Biochemist: The target is a TonB C-terminal domain-containing protein from Sphingomonas kyeonggiensis, possibly one domain of it: MRWLLPIALLAAPAASVAAVPHRYAVILAVTVDAEGRLVEVKLSKVIDAESGSTDAVDVPVPPQWMDAARAWLAKRDQPHEAKTYFTYAFYDPARPSEVLTGKQ

The starting binder is this nanobody: EVQLVESGGGLVQPGGSLRLSCTTSTSISGPPVMGWYRQAPGKQRELVASIAPGGFQEYADSMKGRFTISRDNARNTVFLEMNNLTTEDTAVYYCNAMLLGSPFNWGSYWGQGTQVTVSS

Predicted complex (target, then binder):
């Protein structure tokens, strides 16, 4: 019995079955300049939003989610003063490129 | 200290409706994420619905559009409209507020709960 396809074992997609949907809140430190342009967006804290607790959890946030978060922030009205402020958006590992927010 | 006061629970027949309310009794330094959770006897507390300050809503899959969360920011109140209730909705319902927008005031606060009983 020869099931040993080395390439298939290296890419065992069955072990990565669609991640269980779960909502985390990713707290972001947003730095803007005096003209309201984004200077920097840093991850500050991740919490388990489904738990109702604000305790930090050690859940990695993928780069594509951070890229989506920067794009989302670039489309928002920003304060027109140089400052760092905090905001958040929701992250679901089953939808790792989607920043889940409410409409303003 | 943030205090949450739930109301609107009670006894209702299957197929009936209830509206739960939760009001913060104290000013808080930023708009919270508000949520409703429930705990049936012998089960773990589970998310029912939540609503972020910007209006983003989340519902547990099992609610299937029967429940609607809403908020009245002017009154610091969140509501849960529950329709087409079944006996499996019988639980204590808890309000939760999470403050996430300021590192000086990150915190989670729970109400005491309100009993919902669905029985013929």
């Amino acid at each position: 019995m020869r099931w040993l396809l080395p390439i298939a074992l290296l890419a065992a997609p069955a072990a990565s079955v669609a991640a269980v949907p779960h909502r985390y809140a990713v707290i972001l430190a947003v730095t803007v300049d005096a003209e309201g342009r984004l200077v920097e967006v840093k991850l500050s804290k991740v919490i388990d939003a489904e738990s109702g607790s604000t305790d930090a959890v050690d859940v990695p946030v993928p780069p594509q989610w951070m890229d989506a978060a920067r794009a989302w922030l670039a489309k928002r009205d920003q304060p027109h003063e140089a400052k760092t402020y905090f905001t958040y958006a929701f992250y679901d590992p089953a939808r790792p490129s989607e920043v889940l927010t409410g409409k303003q | 200290e943030v205090q949450l006061v739930e109301s609107g629970g009670g006894l209702v027949q299957p197929g009936g409706s209830l509206r739960l309310s939760c009001t913060t009794s104290t000013s808080i330094s930023g708009p919270p994420v508000m949520g409703w959770y429930r705990q049936a006897p012998g089960k773990q507390r589970e998310l029912v619905a939540s609503i972020a300050p910007g209006g983003f809503q989340e519902y547990a899959d099992s609610m299937k559009g029967r429940f609607t969360i809403s908020r009245d920011n002017a009154r610091n109140t969140v509501f849960l409209e529950m329709n087409n209730l079944t006996t499996e909705d019988t639980a204590v319902y808890y309000c939760n507020a999470m403050l996430l927008g300021s590192p000086f005031n990150w915190g989670s606060y729970w109400g005491q709960g309100t009993q919902v009983t669905v029985s013929s």

Where does it sit?

Structural biologist: Every structure and binding outcome here is a computed prediction, and none comes from an assay. Numbering runs sequentially along each chain, not by an antibody scheme.

The target offers hydrophobic strand residues, including I27, I47, Y88 and F90, along with charged R23 and a loop from A49 to T54. Binder Y37, N96 and S108 hydrogen-bond to that loop's backbone. The binder's CDR2 loop faces target R23 and F90, while CDR3 reaches the isoleucines.

Biochemist: What does F56Y do in CDR2?

Structural biologist: The phenylalanine lies against target F90, L100, T101 and G102. The candidate ranks higher and becomes the current lead. Tyrosine keeps much of that packing and adds a hydrogen bond to target R23, the likely source of the gain.

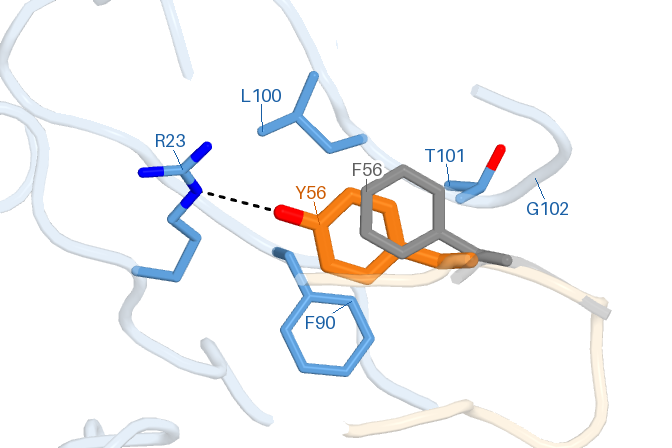
F56Y beside target R23, F90 and G102, with the old side chain gray, the new one orange and target residues blue. Only one of the repeated predictions is pictured each time, with dashes for its possible hydrogen bonds; the text counts only contacts that most of the models share.

Biochemist: And G54D, in the same loop?

Structural biologist: The glycine only grazes target T101 and G102. This candidate is predicted to bind better, so D54 joins Y56 in the current lead. Aspartate hydrogen-bonds to the backbone of target G102, probably giving CDR2 another anchor.

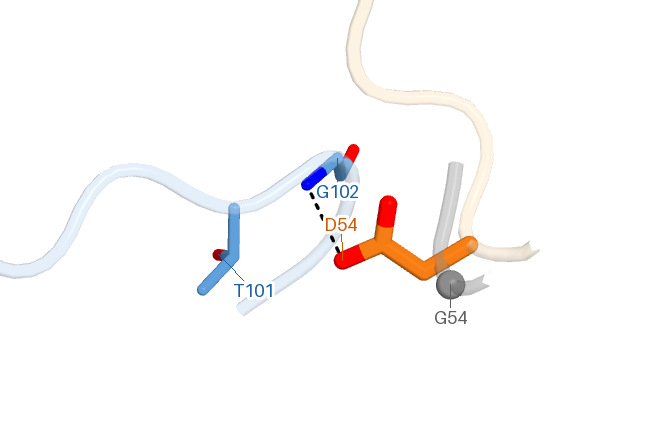
G54D with target T101 and G102.

Biochemist: What about P32I in CDR1 with P103S in CDR3?

Structural biologist: Binder P32 has no lasting target contact, while P103 rests on target F86. The pair ranks far lower. Isoleucine finds no steady partner, serine merely brushes target S44 and F86, and the binder shifts, losing the D54 hydrogen bond. Either proline might be supporting its loop's shape.

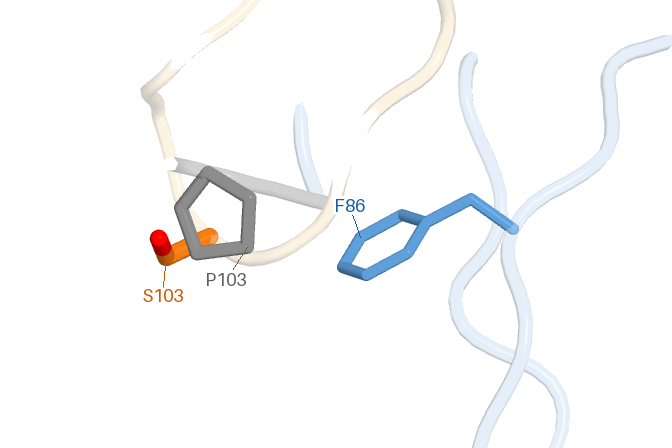
P103S near target F86, with the old binder laid onto the new pose.

Biochemist: How does A52F fare in CDR2?

Structural biologist: The alanine touches target F90. The candidate comes out far behind in the prediction. The ring additionally reaches target R23, A49 and E50, and binder Y37 gains a hydrogen bond to the E50 backbone, but Y37 and binder V33 lose packing. The ring may crowd this patch as it is presently arranged.

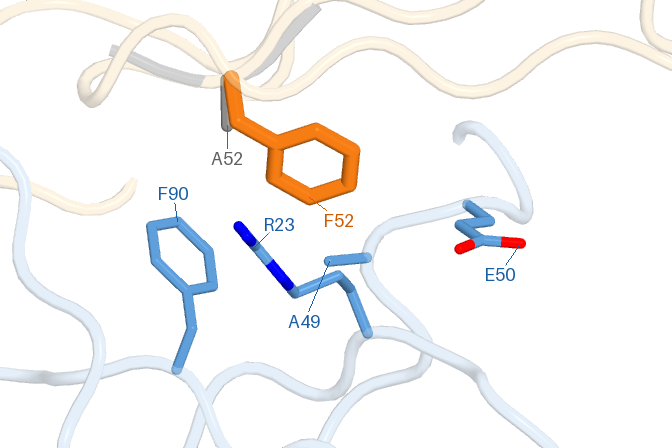
A52F among target R23, A49, E50 and F90, with the old binder overlaid on the new pose.

Biochemist: What happens with G101T and P103S, both in CDR3?

Structural biologist: The glycine skims target F86 and Y88, and the proline leans on F86. This is expected to be a much weaker binder. No reliable placement emerges, so an altered CDR3 shape is only a guess.

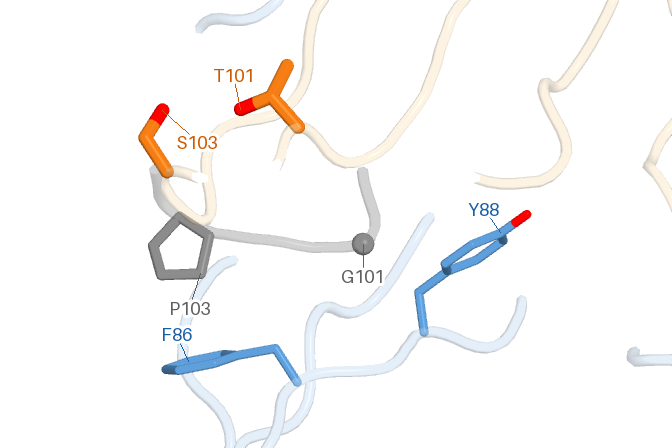
G101T and P103S with target F86 and Y88.

Biochemist: And V33W in CDR1 with M98N in CDR3?

Structural biologist: The valine contacts target Y88, and the methionine lies along target A49, G52 and T54. The combination is computed to be strongly unfavorable, with no dependable pose. Tryptophan could be too bulky, or asparagine too short and polar.

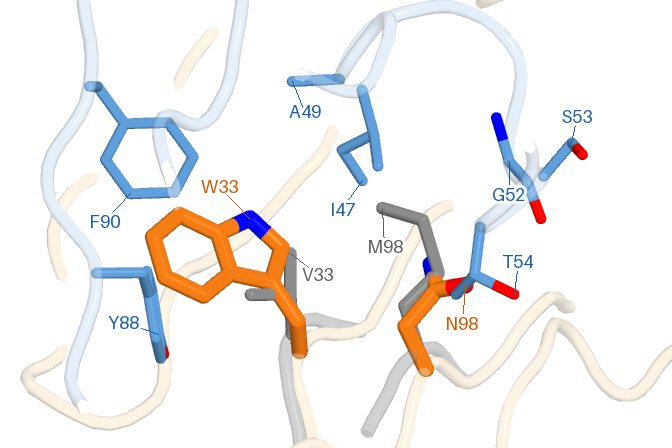
V33W and M98N near target A49, G52 and Y88, with the variant laid onto the earlier pose.

Biochemist: What does P103S do alone?

Structural biologist: It removes the proline that meets target F86, and the candidate ranks far lower. Serine holds no consistent contact. This substitution is therefore enough to harm the current lead, perhaps through lost packing or a looser loop.

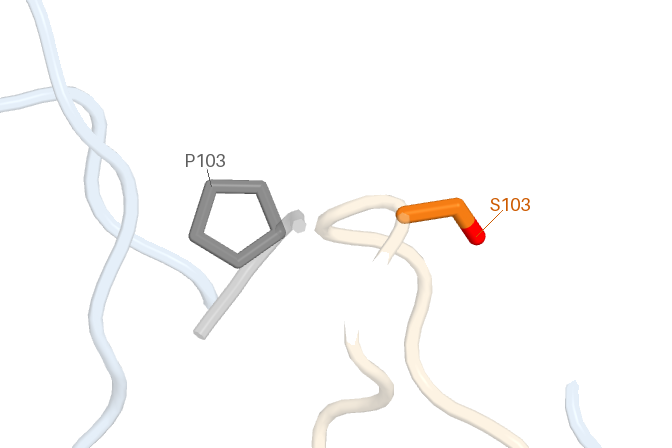
P103S, with the old binder laid onto the new pose and no target residue close enough to draw.

Biochemist: How about L100A with G101V in CDR3?

Structural biologist: The leucine sits against target I47 and Y88, and the glycine lightly touches target F86 and Y88. The candidate is predicted to bind far worse, and its placement is uncertain. Alanine may give up hydrophobic contact, or valine may restrict a backbone that needs glycine's freedom.

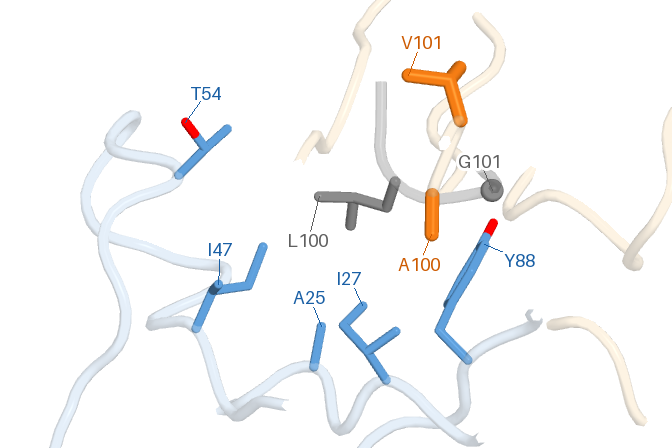
L100A and G101V near target I27, I47 and Y88.

Biochemist: And M98Y with W106Y, also in CDR3?

Structural biologist: The methionine meets target A49, G52 and T54, while the tryptophan covers target I27 and K45. This pair falls far behind in the prediction. There is no trustworthy pose to explain why, and neither tyrosine can be blamed individually.

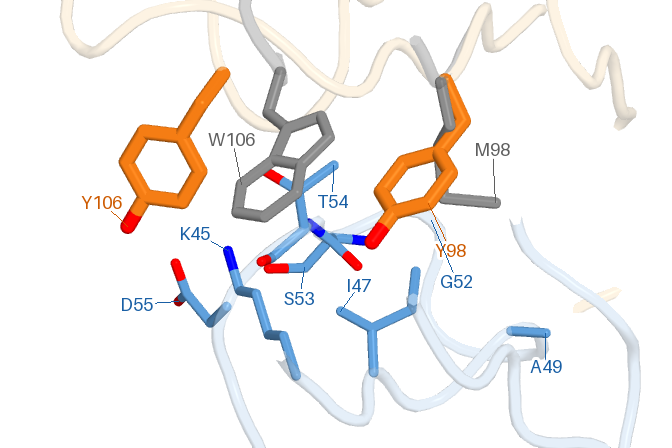
M98Y and W106Y near target K45, A49 and G52, with the variant placed on the earlier pose.

Biochemist: What about L100F by itself?

Structural biologist: That replaces the binder leucine touching target I47 and Y88. It is computed to be highly unfavorable, and no convincing complex results. Both side chains are hydrophobic, so size and shape probably matter here: a rigid, flat ring may not fit where leucine does.

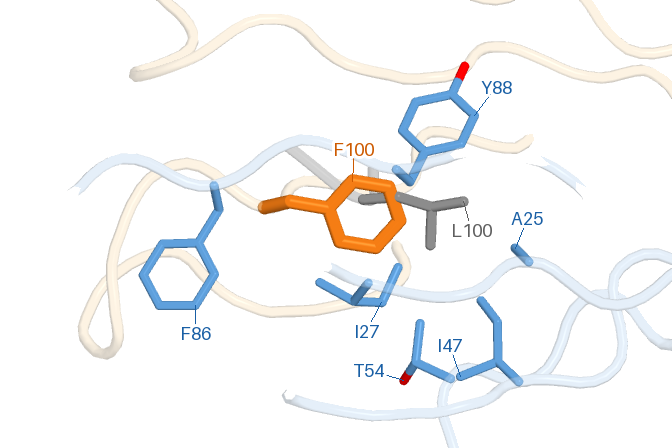
L100F with target I27, I47, F86 and Y88.

Biochemist: What comes of E58N in CDR2 with G107Y in CDR3?

Structural biologist: The glutamate forms a salt bridge with target R23 but lies near the like-charged target E50. The glycine just reaches target T54. The candidate ranks much lower, with its pose unresolved. Losing the bridge without a replacement could hurt, as could forcing tyrosine into a glycine's space.

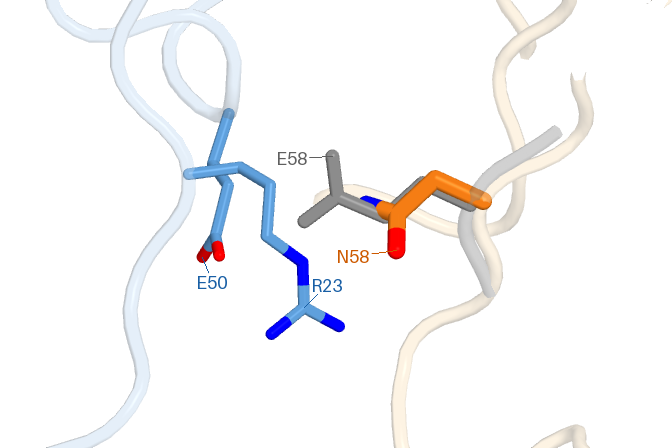
E58N beside target R23 and E50, with the variant laid onto the earlier pose.

Biochemist: And P53S in CDR2?

Structural biologist: This proline makes glancing contact with target Y88. The candidate is expected to be a far weaker binder. Serine hydrogen-bonds to Y88, but binder E58 loses its bridge to target R23. Proline's rigid ring may organize CDR2 in a way that outweighs the new bond.

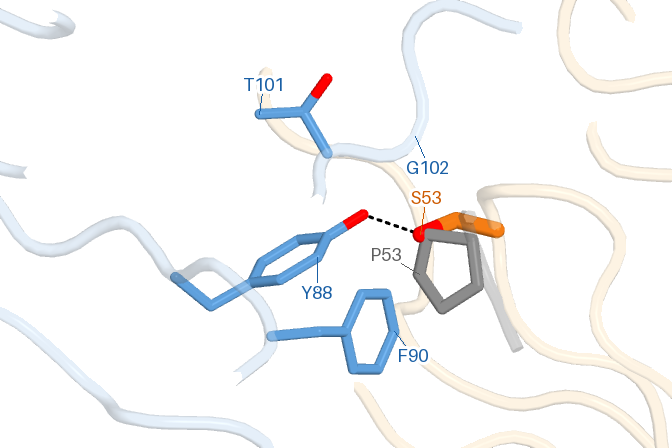
P53S near target Y88 and F90, with the old binder overlaid on the new pose.

Biochemist: How does P103V compare with the current lead?

Structural biologist: The proline's partner is again target F86. The candidate ranks far lower and cannot be placed reliably. A similarly sized nonpolar side chain is apparently insufficient, which suggests that proline's backbone constraint matters in this lead.

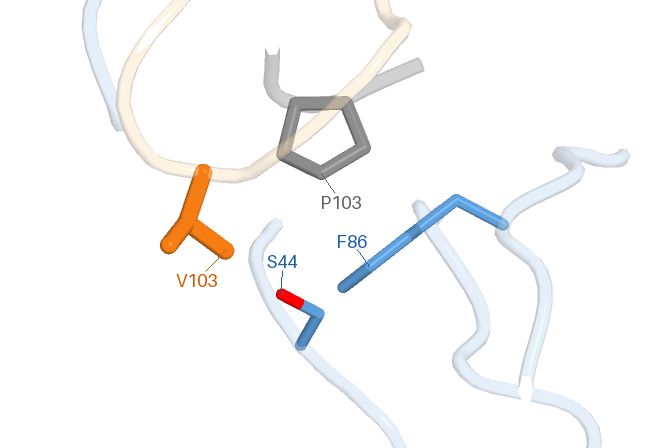
P103V with target S44 and F86.

Biochemist: What about A52F and E58N together?

Structural biologist: The alanine touches target F90, and the glutamate pairs with target R23 close to target E50. The candidate comes out ahead in the prediction and becomes the current lead. Binder F52 contacts target R23, A49, E50 and F90, while N58 hydrogen-bonds to E50. Binder D54 takes over the salt bridge to R23, Y37 bonds to the E50 backbone, and P53 meets F90.

Since A52F alone ranks far lower, E58N changes how the ring is accommodated. The shorter, neutral asparagine plausibly makes room and relieves repulsion from target E50.

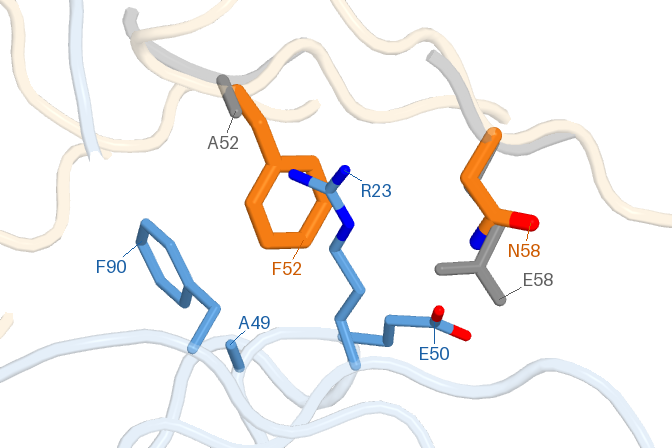
A52F and E58N among target R23, A49, E50 and F90, with the old binder laid onto the new pose.

Biochemist: From there, what do Y56W in CDR2 and S108Q in CDR3 do?

Structural biologist: The tyrosine now rests against target R23, and the serine hydrogen-bonds to the backbone of target G52. The candidate is predicted to bind much worse. Tryptophan reaches target R23, A49, F90 and G102, but glutamine only brushes target T54. The binder shifts, and its Y37 loses the bond to target E50. Either substitution might loosen the hold on that target loop.

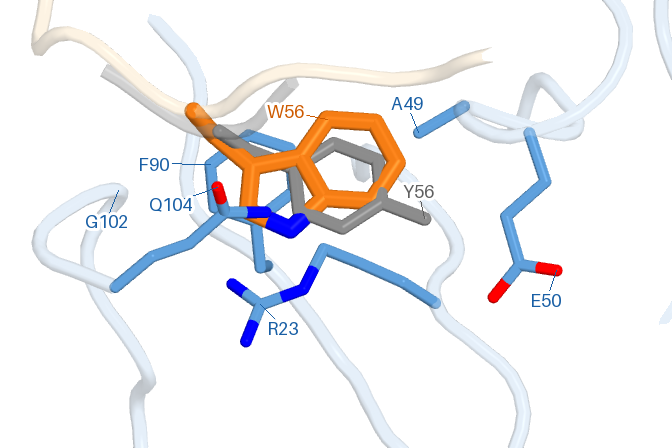
Y56W near target R23, A49, F90 and G102, with the old binder overlaid on the new pose.

Biochemist: And M98I in CDR3?

Structural biologist: The methionine lies against target A49 and G52. The candidate ranks lower. Isoleucine touches the same residues, so the contacts do not explain the drop.

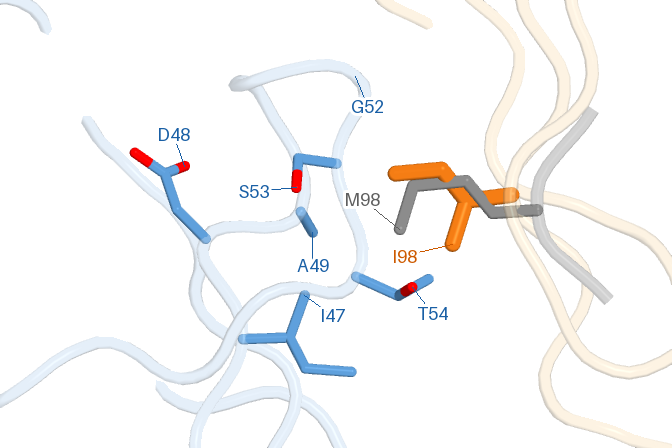
M98I beside target A49, G52 and their neighbors.

Biochemist: What does S102Y do in that loop?

Structural biologist: The serine has no stable partner on the target. The candidate ranks about the same, so the current lead stays. Tyrosine reaches target I27, K45 and F86, and binder M98 and L100 gain packing too, yet the added contact brings no clear predicted benefit.

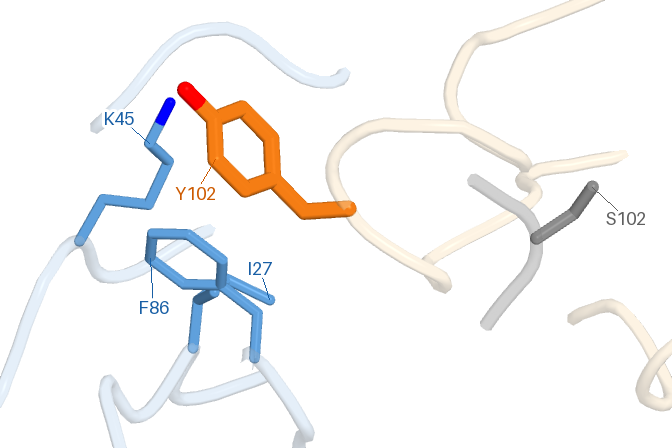
S102Y with target I27, K45 and F86, with the old binder laid onto the new pose.

Biochemist: And P103S on this lead?

Structural biologist: Here the proline has no persistent target contact. The candidate comes out about level in the prediction and is not kept. Serine makes no steady contact either. The earlier penalty seems to apply when the proline engages target F86, so a substitution's cost can depend on the rest of the design.

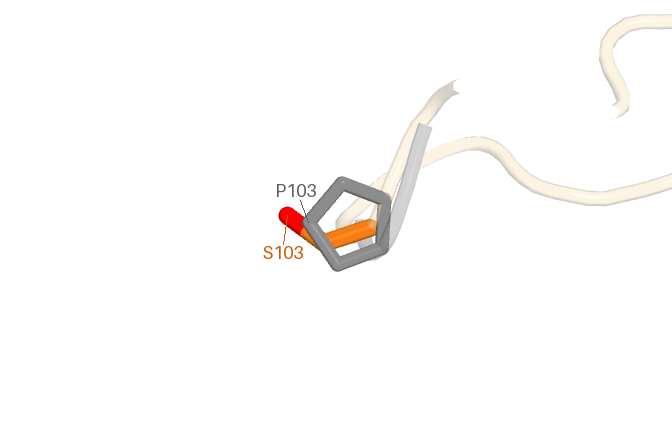
P103S, with no target residue near enough to draw.

Biochemist: Which design is best overall?

Structural biologist: The one carrying A52F, G54D, F56Y and E58N, which ranks far higher than the start: EVQLVESGGGLVQPGGSLRLSCTTSTSISGPPVMGWYRQAPGKQRELVASIFPDGYQNYADSMKGRFTISRDNARNTVFLEMNNLTTEDTAVYYCNAMLLGSPFNWGSYWGQGTQVTVSS

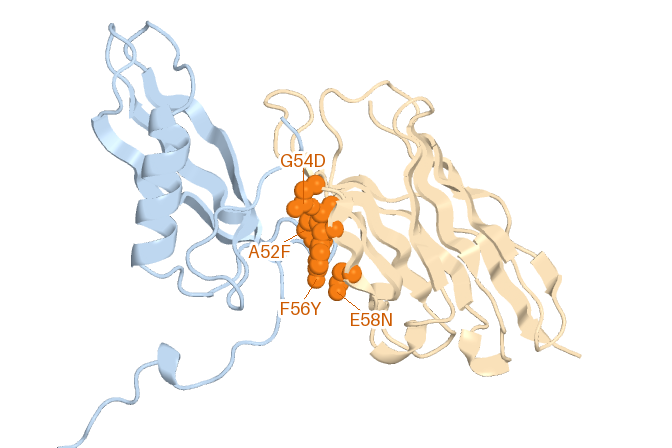
The final complex, with the target pale blue, the binder pale orange and side chains that differ from the start as orange spheres.

Biochemist: So what does this target want from a binder?

Structural biologist: The predictions favor a CDR2 matched to the target's R23, E50 and F90. That means an aromatic ring at binder position 52 together with neutral, hydrogen-bonding N58, acidic D54 to pair with the arginine, Y56 alongside it, and proline at 53.

They also favor keeping the hold on the target loop around G52, where binder Y37, N96 and S108 supply hydrogen bonds to the backbone and M98 and W110 supply packing. On the target's strands, the binder's hydrophobic V33 meets F90, its L100 meets Y88, and its W106 covers I27 and I47.

In the binder, they disfavor F52 while E58 remains, serine at 53, isoleucine at 98, phenylalanine at 100, and replacing P103 where it rests on target F86. Candidates that enlarge binder G101 or G107 also rank far lower, though always alongside another substitution. Overall, the predictions favor neighboring side chains that suit each other in size and charge over simply adding contacts.